Target, the macrolide export ATP-binding/permease protein MacB: MANSRTVIQINGVSKHFGSGDNLTYALKDITLSVDRGEVLMLMGPSGSGKTTLLSIMGCILRPSSGTLAIDGIEATGLSARRLGALRLEHLGFIFQEYNLFPTLSVVDNILVALHLRGIKGAEARKRALTALESVGLEAKAESMPETMSGGQKQRLAIARALAGRPSIILADEPTAALDSANGKMIVELMTGLAHERDHCVVMVTHDPRTIGYADRMLTIEDGALAAAPTTPTDGGQ

Starting binder, a nanobody numbered sequentially along its chain: QVQLQESGGGLVQPGGSLRLSCAASGSISDILVRGWYRQPPGKQREWVATITVIGKTKYADSVKGRFAISRDNAKNTVYLQMNDLKPEDTAVYYCNARTLFGSSWGQGTQVTVSS

This is the structural model for those sequences.
């Protein structure tokens, strides 16, 4: 059982693919925990396992062995239905390519996500508008995503994740498609979600502009944690 | 892990009607948006119609007033009612289901409009 602030607990997790002589391990005996208010960055070369680890944290991919707990809930062995419910209740997702619905307005992109959680009507709209305000997009609520820059699209994706009030926000290369100024703005926003709003934030990133914002940085090499976590020095004040 | 199966395609004369069906199975609880796309001969796949989990619909300009998308939640099935069909509606029609994590596509059903 994790302490009161731990929202991700991974114990002895391995992940393999293939069978027999073609068995390969993407992750090898990973143990880690992540707390509320913490920014964890997962680093490593292409093919190291960092996205696999993020996907396991996201309940998108099942571990082959070991255990996963999310917000104190044992996730290992849950049915697909129960994993889906856990994702909807506890997890928010930020993607490099945004995953917005281009035929829906800005506010409607958030409302459809809230609907899956049973949040409807005036309450849903209020939460959506509040989330948009928190990322500076309140004036764009009725606009279409096609009229927006990449930085604005990523802020919308963040607002969509926030509207459900998840304990955990998982981001896969959230700045990789953004120019330098927008990338810095996005990482500052996500850091604030952890430090000011007490979310747990985990990012897979190789963007050097983000290094100074991590509370912890873990490097994964060949499926294993390569070194003890270190707190990055001041990299961007 | 959403599986989609289209049905209802066929040959029809100009001015005729068809109803396409798309049954969804698997991990359907994450689906936010269902839709229909089509690929005319020798052309790229194009969007036709969308219905969201909250029931909001939207249509491409080329099919407005002639096509209607609907959903039967009990059967996890989305329909495309196609009326006043024209030769330019000839295409393979694909249904689509989208979650935050990606899209699933059916294998397609042929609609041919000719005399």
């Amino acid at each position: 059982m994790a302490n009161s602030r731990t929202v991700i607990q991974i114990n002895g997790v391995s992940k393999h693919f293939g069978s027999g002589d073609n068995l390969t391990y993407a992750l090898k005996d990973i143990t880690l925990s992540v707390d509320r208010g913490e920014v964890l960055m997962l680093m490593g070369p292409s093919g190291s396992g960092k996205t696999t680890l993020l996907s396991i944290m996201g309940c998108i991919l099942r571990p082959s062995s070991g255990t996963l707990a999310i917000d104190g809930i044992e996730a290992t062995g849950l049915s697909a239905r129960r994993l889906g419910a856990l994702r909807l209740e506890h997890l928010g997702f930020i993607f490099q390519e945004y995953n917005l619905f281009p035929t829906l307005s800005v506010v409607d992109n958030i409302l459809v996500a809230l609907h899956l959680r049973g949040i409807k009507g005036a309450e849903a709209r209020k939460r959506a508008l509040t989330a948009l305000e928190s990322v500076g997009l309140e004036a764009k609520a009725e606009s279409m995503p096609e009229t927006m820059s990449g930085g604005q699209k990523q802020r919308l994706a963040i607002a969509r994740a926030l509207a459900g009030r998840p304990s955990i926000i998982l981001a896969d290369e959230p700045t990789a498609a953004l120019d330098s100024a927008n990338g810095k703005m996005i990482v500052e926003l996500m850091t604030g979600l952890a430090h000011e709003r007490d979310h747990c934030v985990v990012m897979v990133t190789h963007d050097p502009r983000t290094i100074g914002y991590a509370d912890r940085m873990l490097t994964i090499e060949d499926g294993a944690l390569a070194a003890a976590p270190t707190t990055p020095t001041d990299g961007g004040q | 892990q959403v599986q989609l199966q289209e049905s209802g395609g066929g040959l029809v004369q100009p001015g005729g009607s068809l109803r396409l069906s798309c049954a969804a199975s698997g991990s359907i609880s994450d689906i936010l948006v269902r839709g229909w796309y089509r690929q005319p001969p020798g052309k790229q796949r194009e969007w036709v119609a969308t219905i969201t989990v909250i029931g909001k619909t939207k249509y491409a300009d080329s099919v407005k007033g002639r096509f209607a998308i609907s959903r039967d939640n009990a059967k996890n099935t989305v329909y495309l009612q196609m009326n006043d069909l024209k030769p330019e509606d000839t295409a393979v029609y694909y249904c689509n289901a989208r979650t935050l994590f990606g899209s699933s596509w059916g294998q397609g059903t042929q609609v041919t409009v000719s005399s």

All structures and outcomes below are computational predictions, untested by experiment.

## Candidate 1: V33G

For V33G, the prediction is a large rise in binding. In CDR1, V33 packs against target F101, which glycine only grazes. However, binder T50 now reaches that ring, L32 gains target A113, and R98 hydrogen-bonds to target N99 while binder L100 loses its backbone bond there. Removing the side chain may relieve crowding around target F101. This candidate becomes the incumbent.

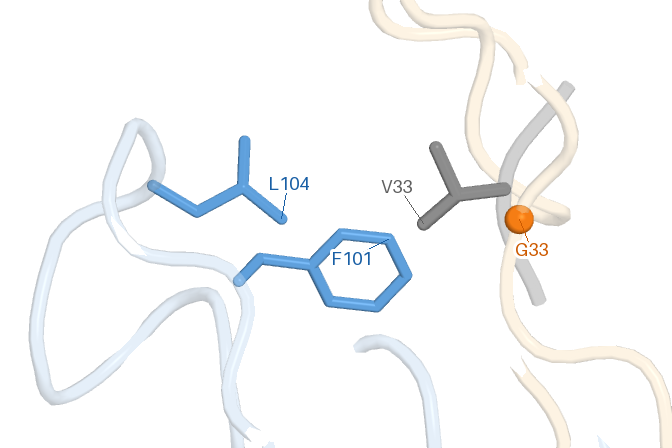
V33G beside target F101 and L104, with the old side chain in gray, the new one in orange and target residues in blue. These views use one predicted model apiece and draw its polar contacts as dashes; some don't hold up in repeat predictions, and the text doesn't count them.

## Candidate 2: L32P

Regarding L32P, the binder is predicted to bind more loosely than the incumbent. Proline keeps this CDR1 position against target F101, V112 and L116 but loses A113, and contacts elsewhere are both gained and lost. Its short, rigid ring probably fits this hydrophobic patch less well. L32 stays.

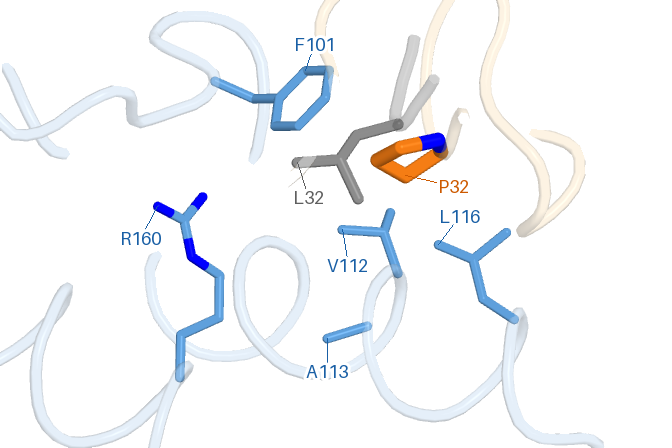
L32P with target F101, V112, A113, L116 and R160.

## Candidate 3: I54Y

Carrying I54Y, the binder is expected to attach about as firmly as the incumbent. In CDR2, tyrosine preserves the packing against target L111, V112 and H115 and adds a hydrogen bond to D108. That bond may only repay the cost of displacing water. I54 is retained.

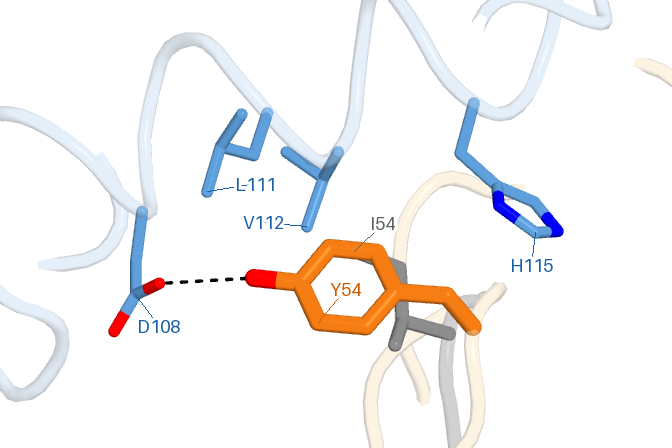
I54Y with target D108, L111, V112 and H115.

## Candidate 4: F101I

Introduced into CDR3, F101I is a predicted improvement for binding. Isoleucine keeps phenylalanine's contacts with target I60 and F93 but gives up R87. Next door, binder L100 gains target L88 and recovers its backbone hydrogen bond to N99, while binder R98 bonds to the target's L100 backbone. The smaller hydrophobic side chain may let the loop settle more closely. F101I joins V33G in the incumbent.

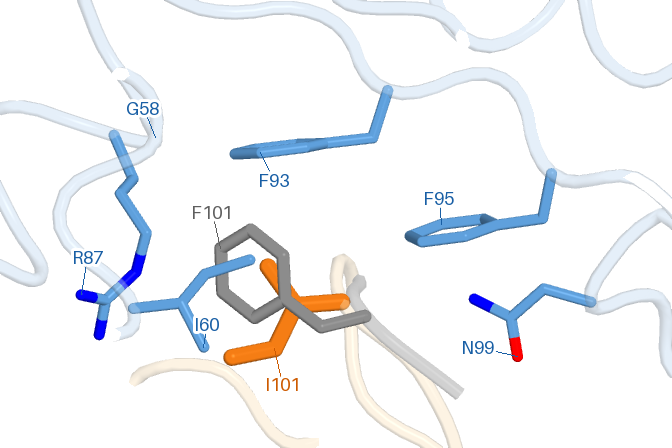
F101I with target I60, R87, F93, F95 and N99.

## Candidate 5: G33V+R98G

With G33V+R98G in place, the binder is predicted to outbind the incumbent. The restored valine packs against target F101 and L104. In CDR3, glycine gives up arginine's packing and hydrogen bonds along target residues 99–101, while binder T50 and K58 gain hydrogen bonds to target T103.

Neither substitution can take sole credit here. Because removing V33 helps when R98 is present, the two side chains may compete for room around target F101. Both substitutions are carried forward.

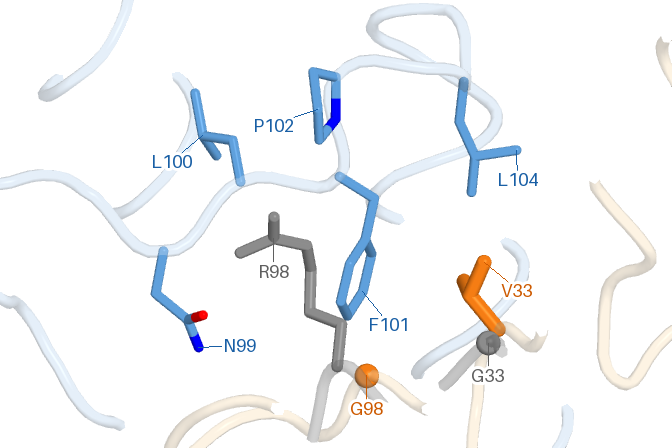
G33V+R98G with target N99, L100, F101, P102 and L104.

## Candidate 6: V53L+T99S

For V53L+T99S, predicted binding falls. In CDR2, leucine keeps target H115 but trades V112 for L116, and neighboring binder I54 loses L111 and V112. In CDR3, serine preserves threonine's backbone hydrogen bond to target N99. The lost packing points toward position 53, although the two effects are not separated. The incumbent stands.

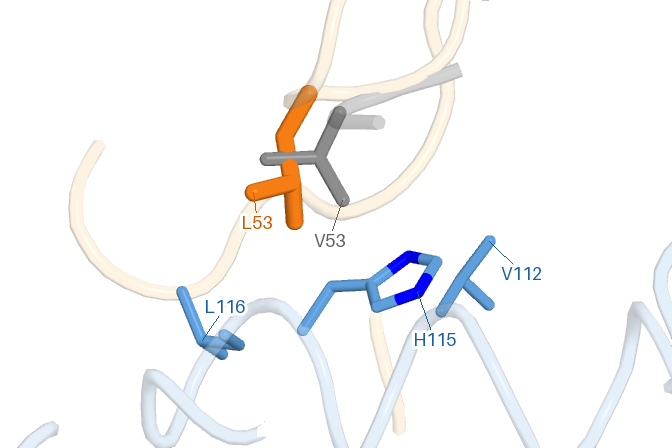
V53L with target V112, H115 and L116.

## Candidate 7: K56N

As for K56N, predicted binding is about that of the incumbent. The CDR2 lysine forms a salt bridge with target D108, whereas asparagine has no persistent partner. The bridge therefore seems to contribute little, as is common for ion pairs exposed to water. K56 is kept.

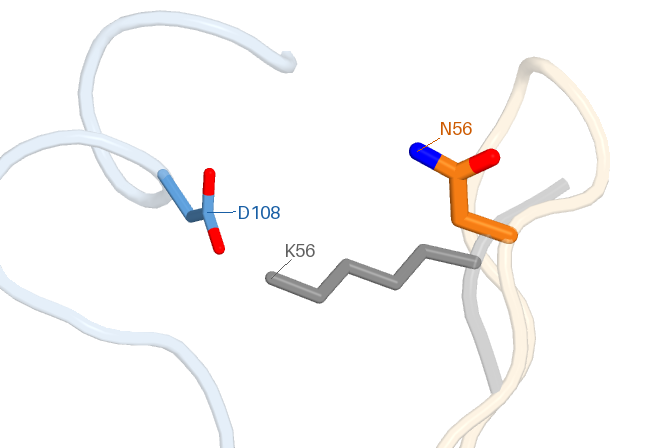
K56N with target D108.

## Candidate 8: V53L+G98A

Carrying V53L+G98A, the binder is expected to attach far less firmly. L53 again shifts from target V112 to L116, and binder I54 again loses L111 and V112. Alanine packs against target F101, which glycine hardly reaches, while binder L32 loses target A113. Even a methyl group at 98 may bring crowding back, but its effect is not isolated from that of V53L. Neither is adopted.

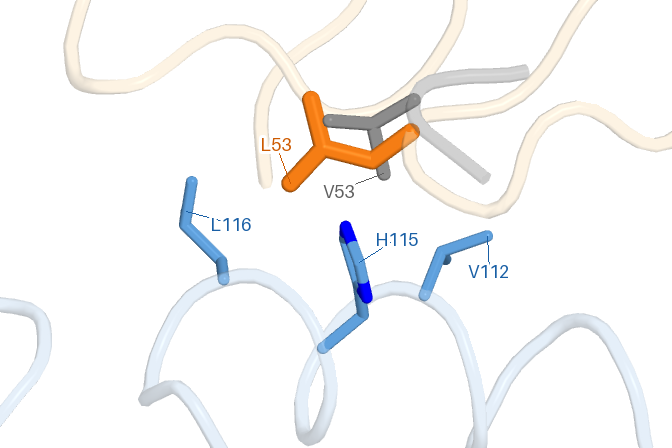
V53L with target V112, H115 and L116.

## Candidate 9: I101V

Introduced into CDR3, I101V is predicted to be neutral for binding. In the incumbent, I101 touches target I60, R87 and F93, and valine loses only R87. A compact branched side chain against the two hydrophobic residues appears sufficient. I101 remains.

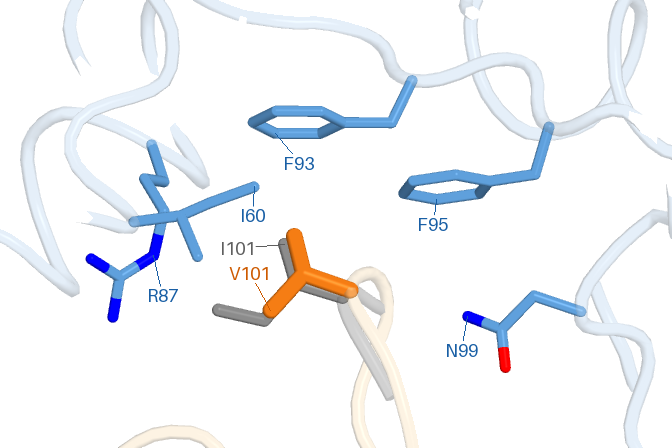
I101V with target I60, R87, F93, F95 and N99.

## Candidate 10: I54E+L100F

With I54E+L100F in place, the binder is predicted to underperform the incumbent. Glutamate hydrogen-bonds to target H115 but abandons L111 and V112, which are poor partners for a charge. In CDR3, phenylalanine keeps target A113 and the backbone bond to N99 while exchanging R160 for L88. Either substitution could be responsible, and both are dropped.

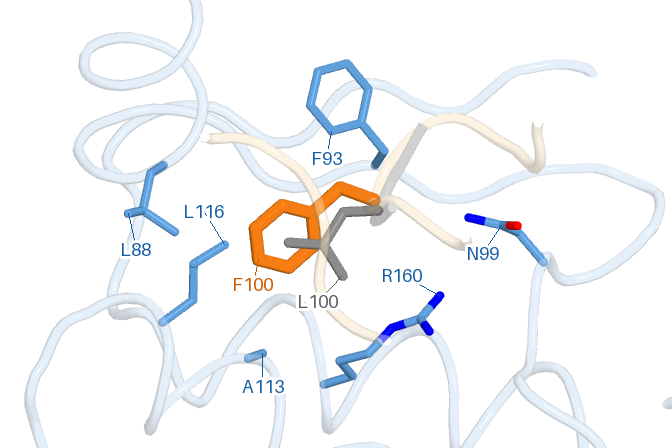
L100F with target L88, N99, A113 and R160.

## Candidate 11: G98D+L100G

For G98D+L100G, the prediction is a steep fall in binding. Aspartate sets a charge against the ring of target F101, while glycine at 100 loses leucine's packing on A113 and R160. The backbone bonds from binder positions 99 and 100 to target N99 disappear, though I101 forms one. An unfavorable charge and a looser loop may both contribute. The incumbent is unchanged.

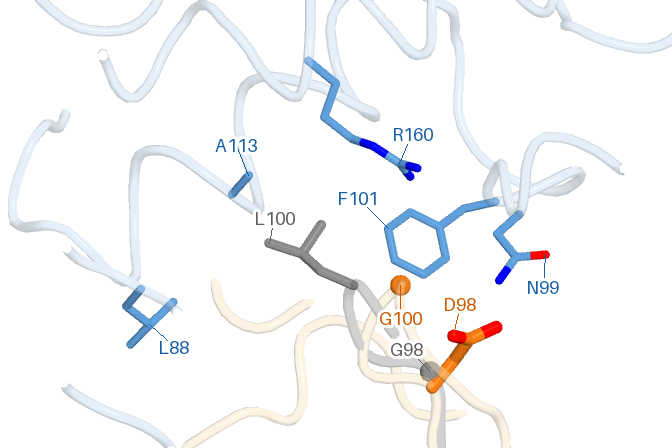
G98D+L100G with target N99, F101, A113 and R160.

## Candidate 12: V53I

Regarding V53I, the binder is predicted to bind much as the incumbent does. Isoleucine adds target L116 while keeping V112 and H115. Unlike leucine, it shares valine's branching at the β-carbon, which may preserve the fit against this helix. V53 stays.

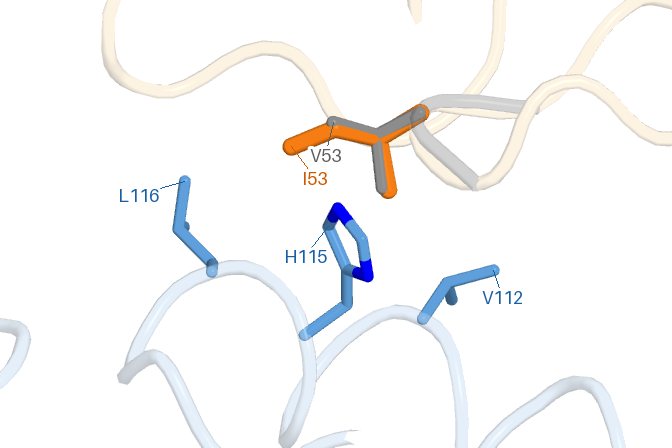
V53I with target V112, H115 and L116.

## Candidate 13: S27T

Carrying S27T, the binder is expected to attach with about equal firmness. In CDR1, serine only brushes target A80, and threonine packs against it. This small contact is probably too peripheral to matter, and S27 is retained.

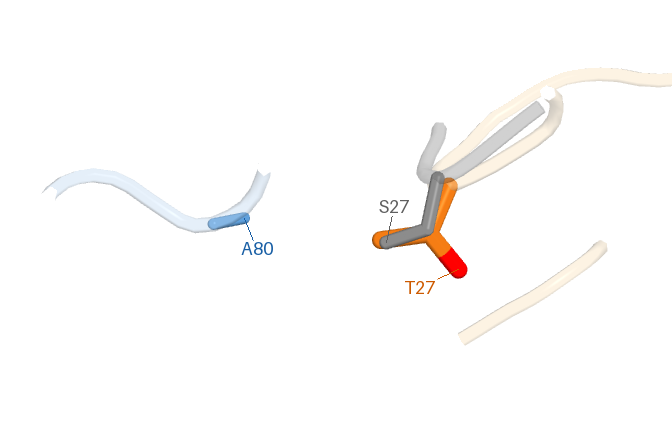
S27T with target A80.

## Candidate 14: V33S

Introduced into the incumbent, V33S is a major predicted setback for binding. Valine packs against target F101 and L104, while serine holds no steady contact. Glycine does well here alongside R98, so the need for a hydrophobic side chain seems to depend on context: with glycine at 98, serine probably leaves target F101 poorly covered. V33 remains.

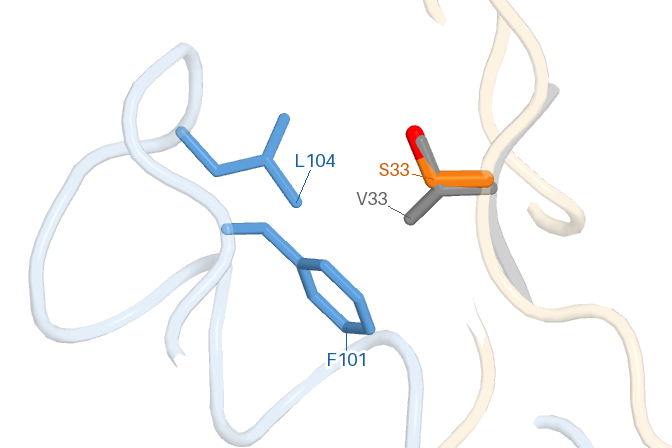
V33S with target F101 and L104.

## Candidate 15: K56I

With K56I in place, the binder is predicted to fall short of the incumbent. Isoleucine loses the salt bridge and scarcely meets target D108. Since asparagine forfeits the same bridge without penalty, the likelier cause is a branched, nonpolar side chain in a polar setting. K56 stays.

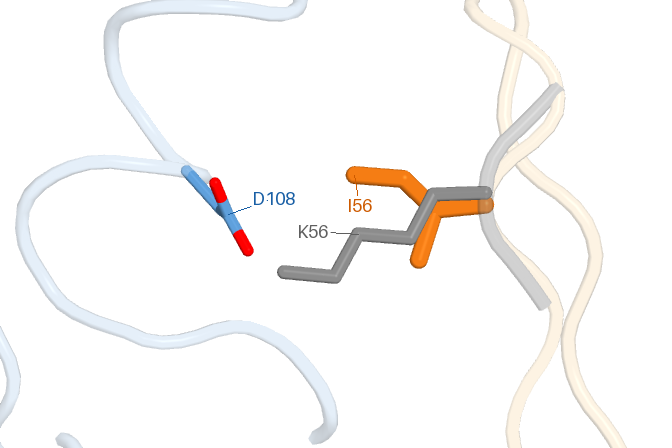
K56I with target D108.

## Candidate 16: S29Y

For S29Y, predicted binding is essentially flat. In CDR1, serine lightly touches target R81 and L116, whereas tyrosine packs against A80 and R81. Binder D30 also gains target L88, and V53 gains L116. The contacts do not explain the lack of benefit. S29 is kept.

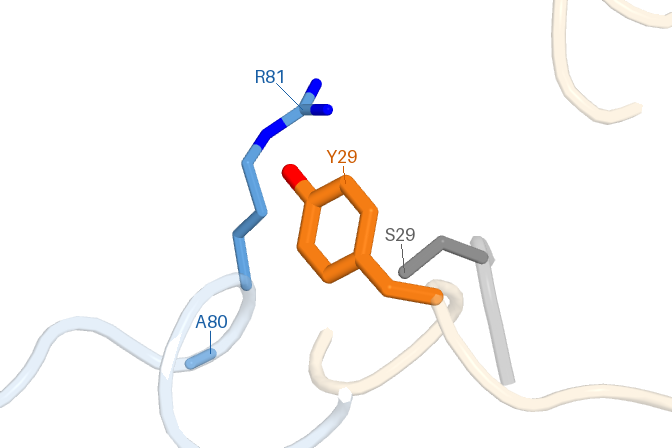
S29Y with target A80 and R81.

## Final design and target preferences

The best design overall is candidate 5, which differs from the start by R98G+F101I and is predicted to bind far better, with a confidently modelled interface.

Final sequence: QVQLQESGGGLVQPGGSLRLSCAASGSISDILVRGWYRQPPGKQREWVATITVIGKTKYADSVKGRFAISRDNAKNTVYLQMNDLKPEDTAVYYCNAGTLIGSSWGQGTQVTVSS

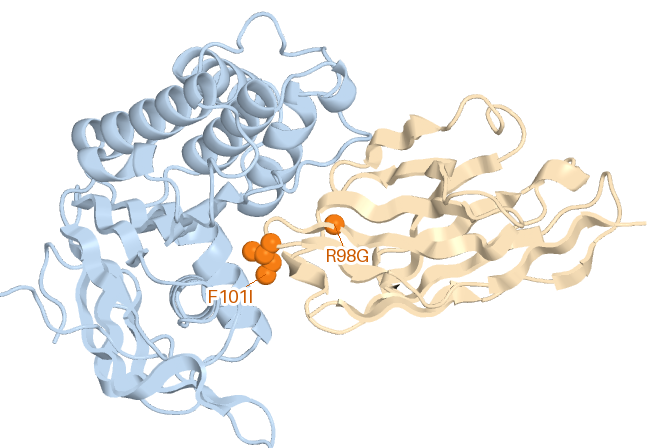
The final complex, with the target in pale blue, the binder in pale orange and side chains that differ from the start as orange spheres.

The predictions favor close but uncrowded hydrophobic packing around target F101, supplied by binder L32 and V33 with glycine at 98. Against the helix bearing target V112 and H115, they favor valine or isoleucine at binder 53 and isoleucine or tyrosine at 54. In CDR3, isoleucine or valine at 101 suits target I60 and F93, while L100 packs on target A113 and R160 and joins T99 in backbone bonds to target N99.

Binder 56 does best when polar, though it need not be charged. The bridge from binder D30 to target R87 and the contacts of W47, T50 and K58 with target T103 are present, but those binder positions are never varied. Extra contact near target A80 brings no predicted gain.

The predictions disfavor proline at binder 32, isoleucine at 56, and serine at 33 alongside G98. Leucine at 53, glutamate at 54, alanine or aspartate at 98, and phenylalanine or glycine at 100 also warrant caution, although each fares poorly only as part of a pair and none is tested alone.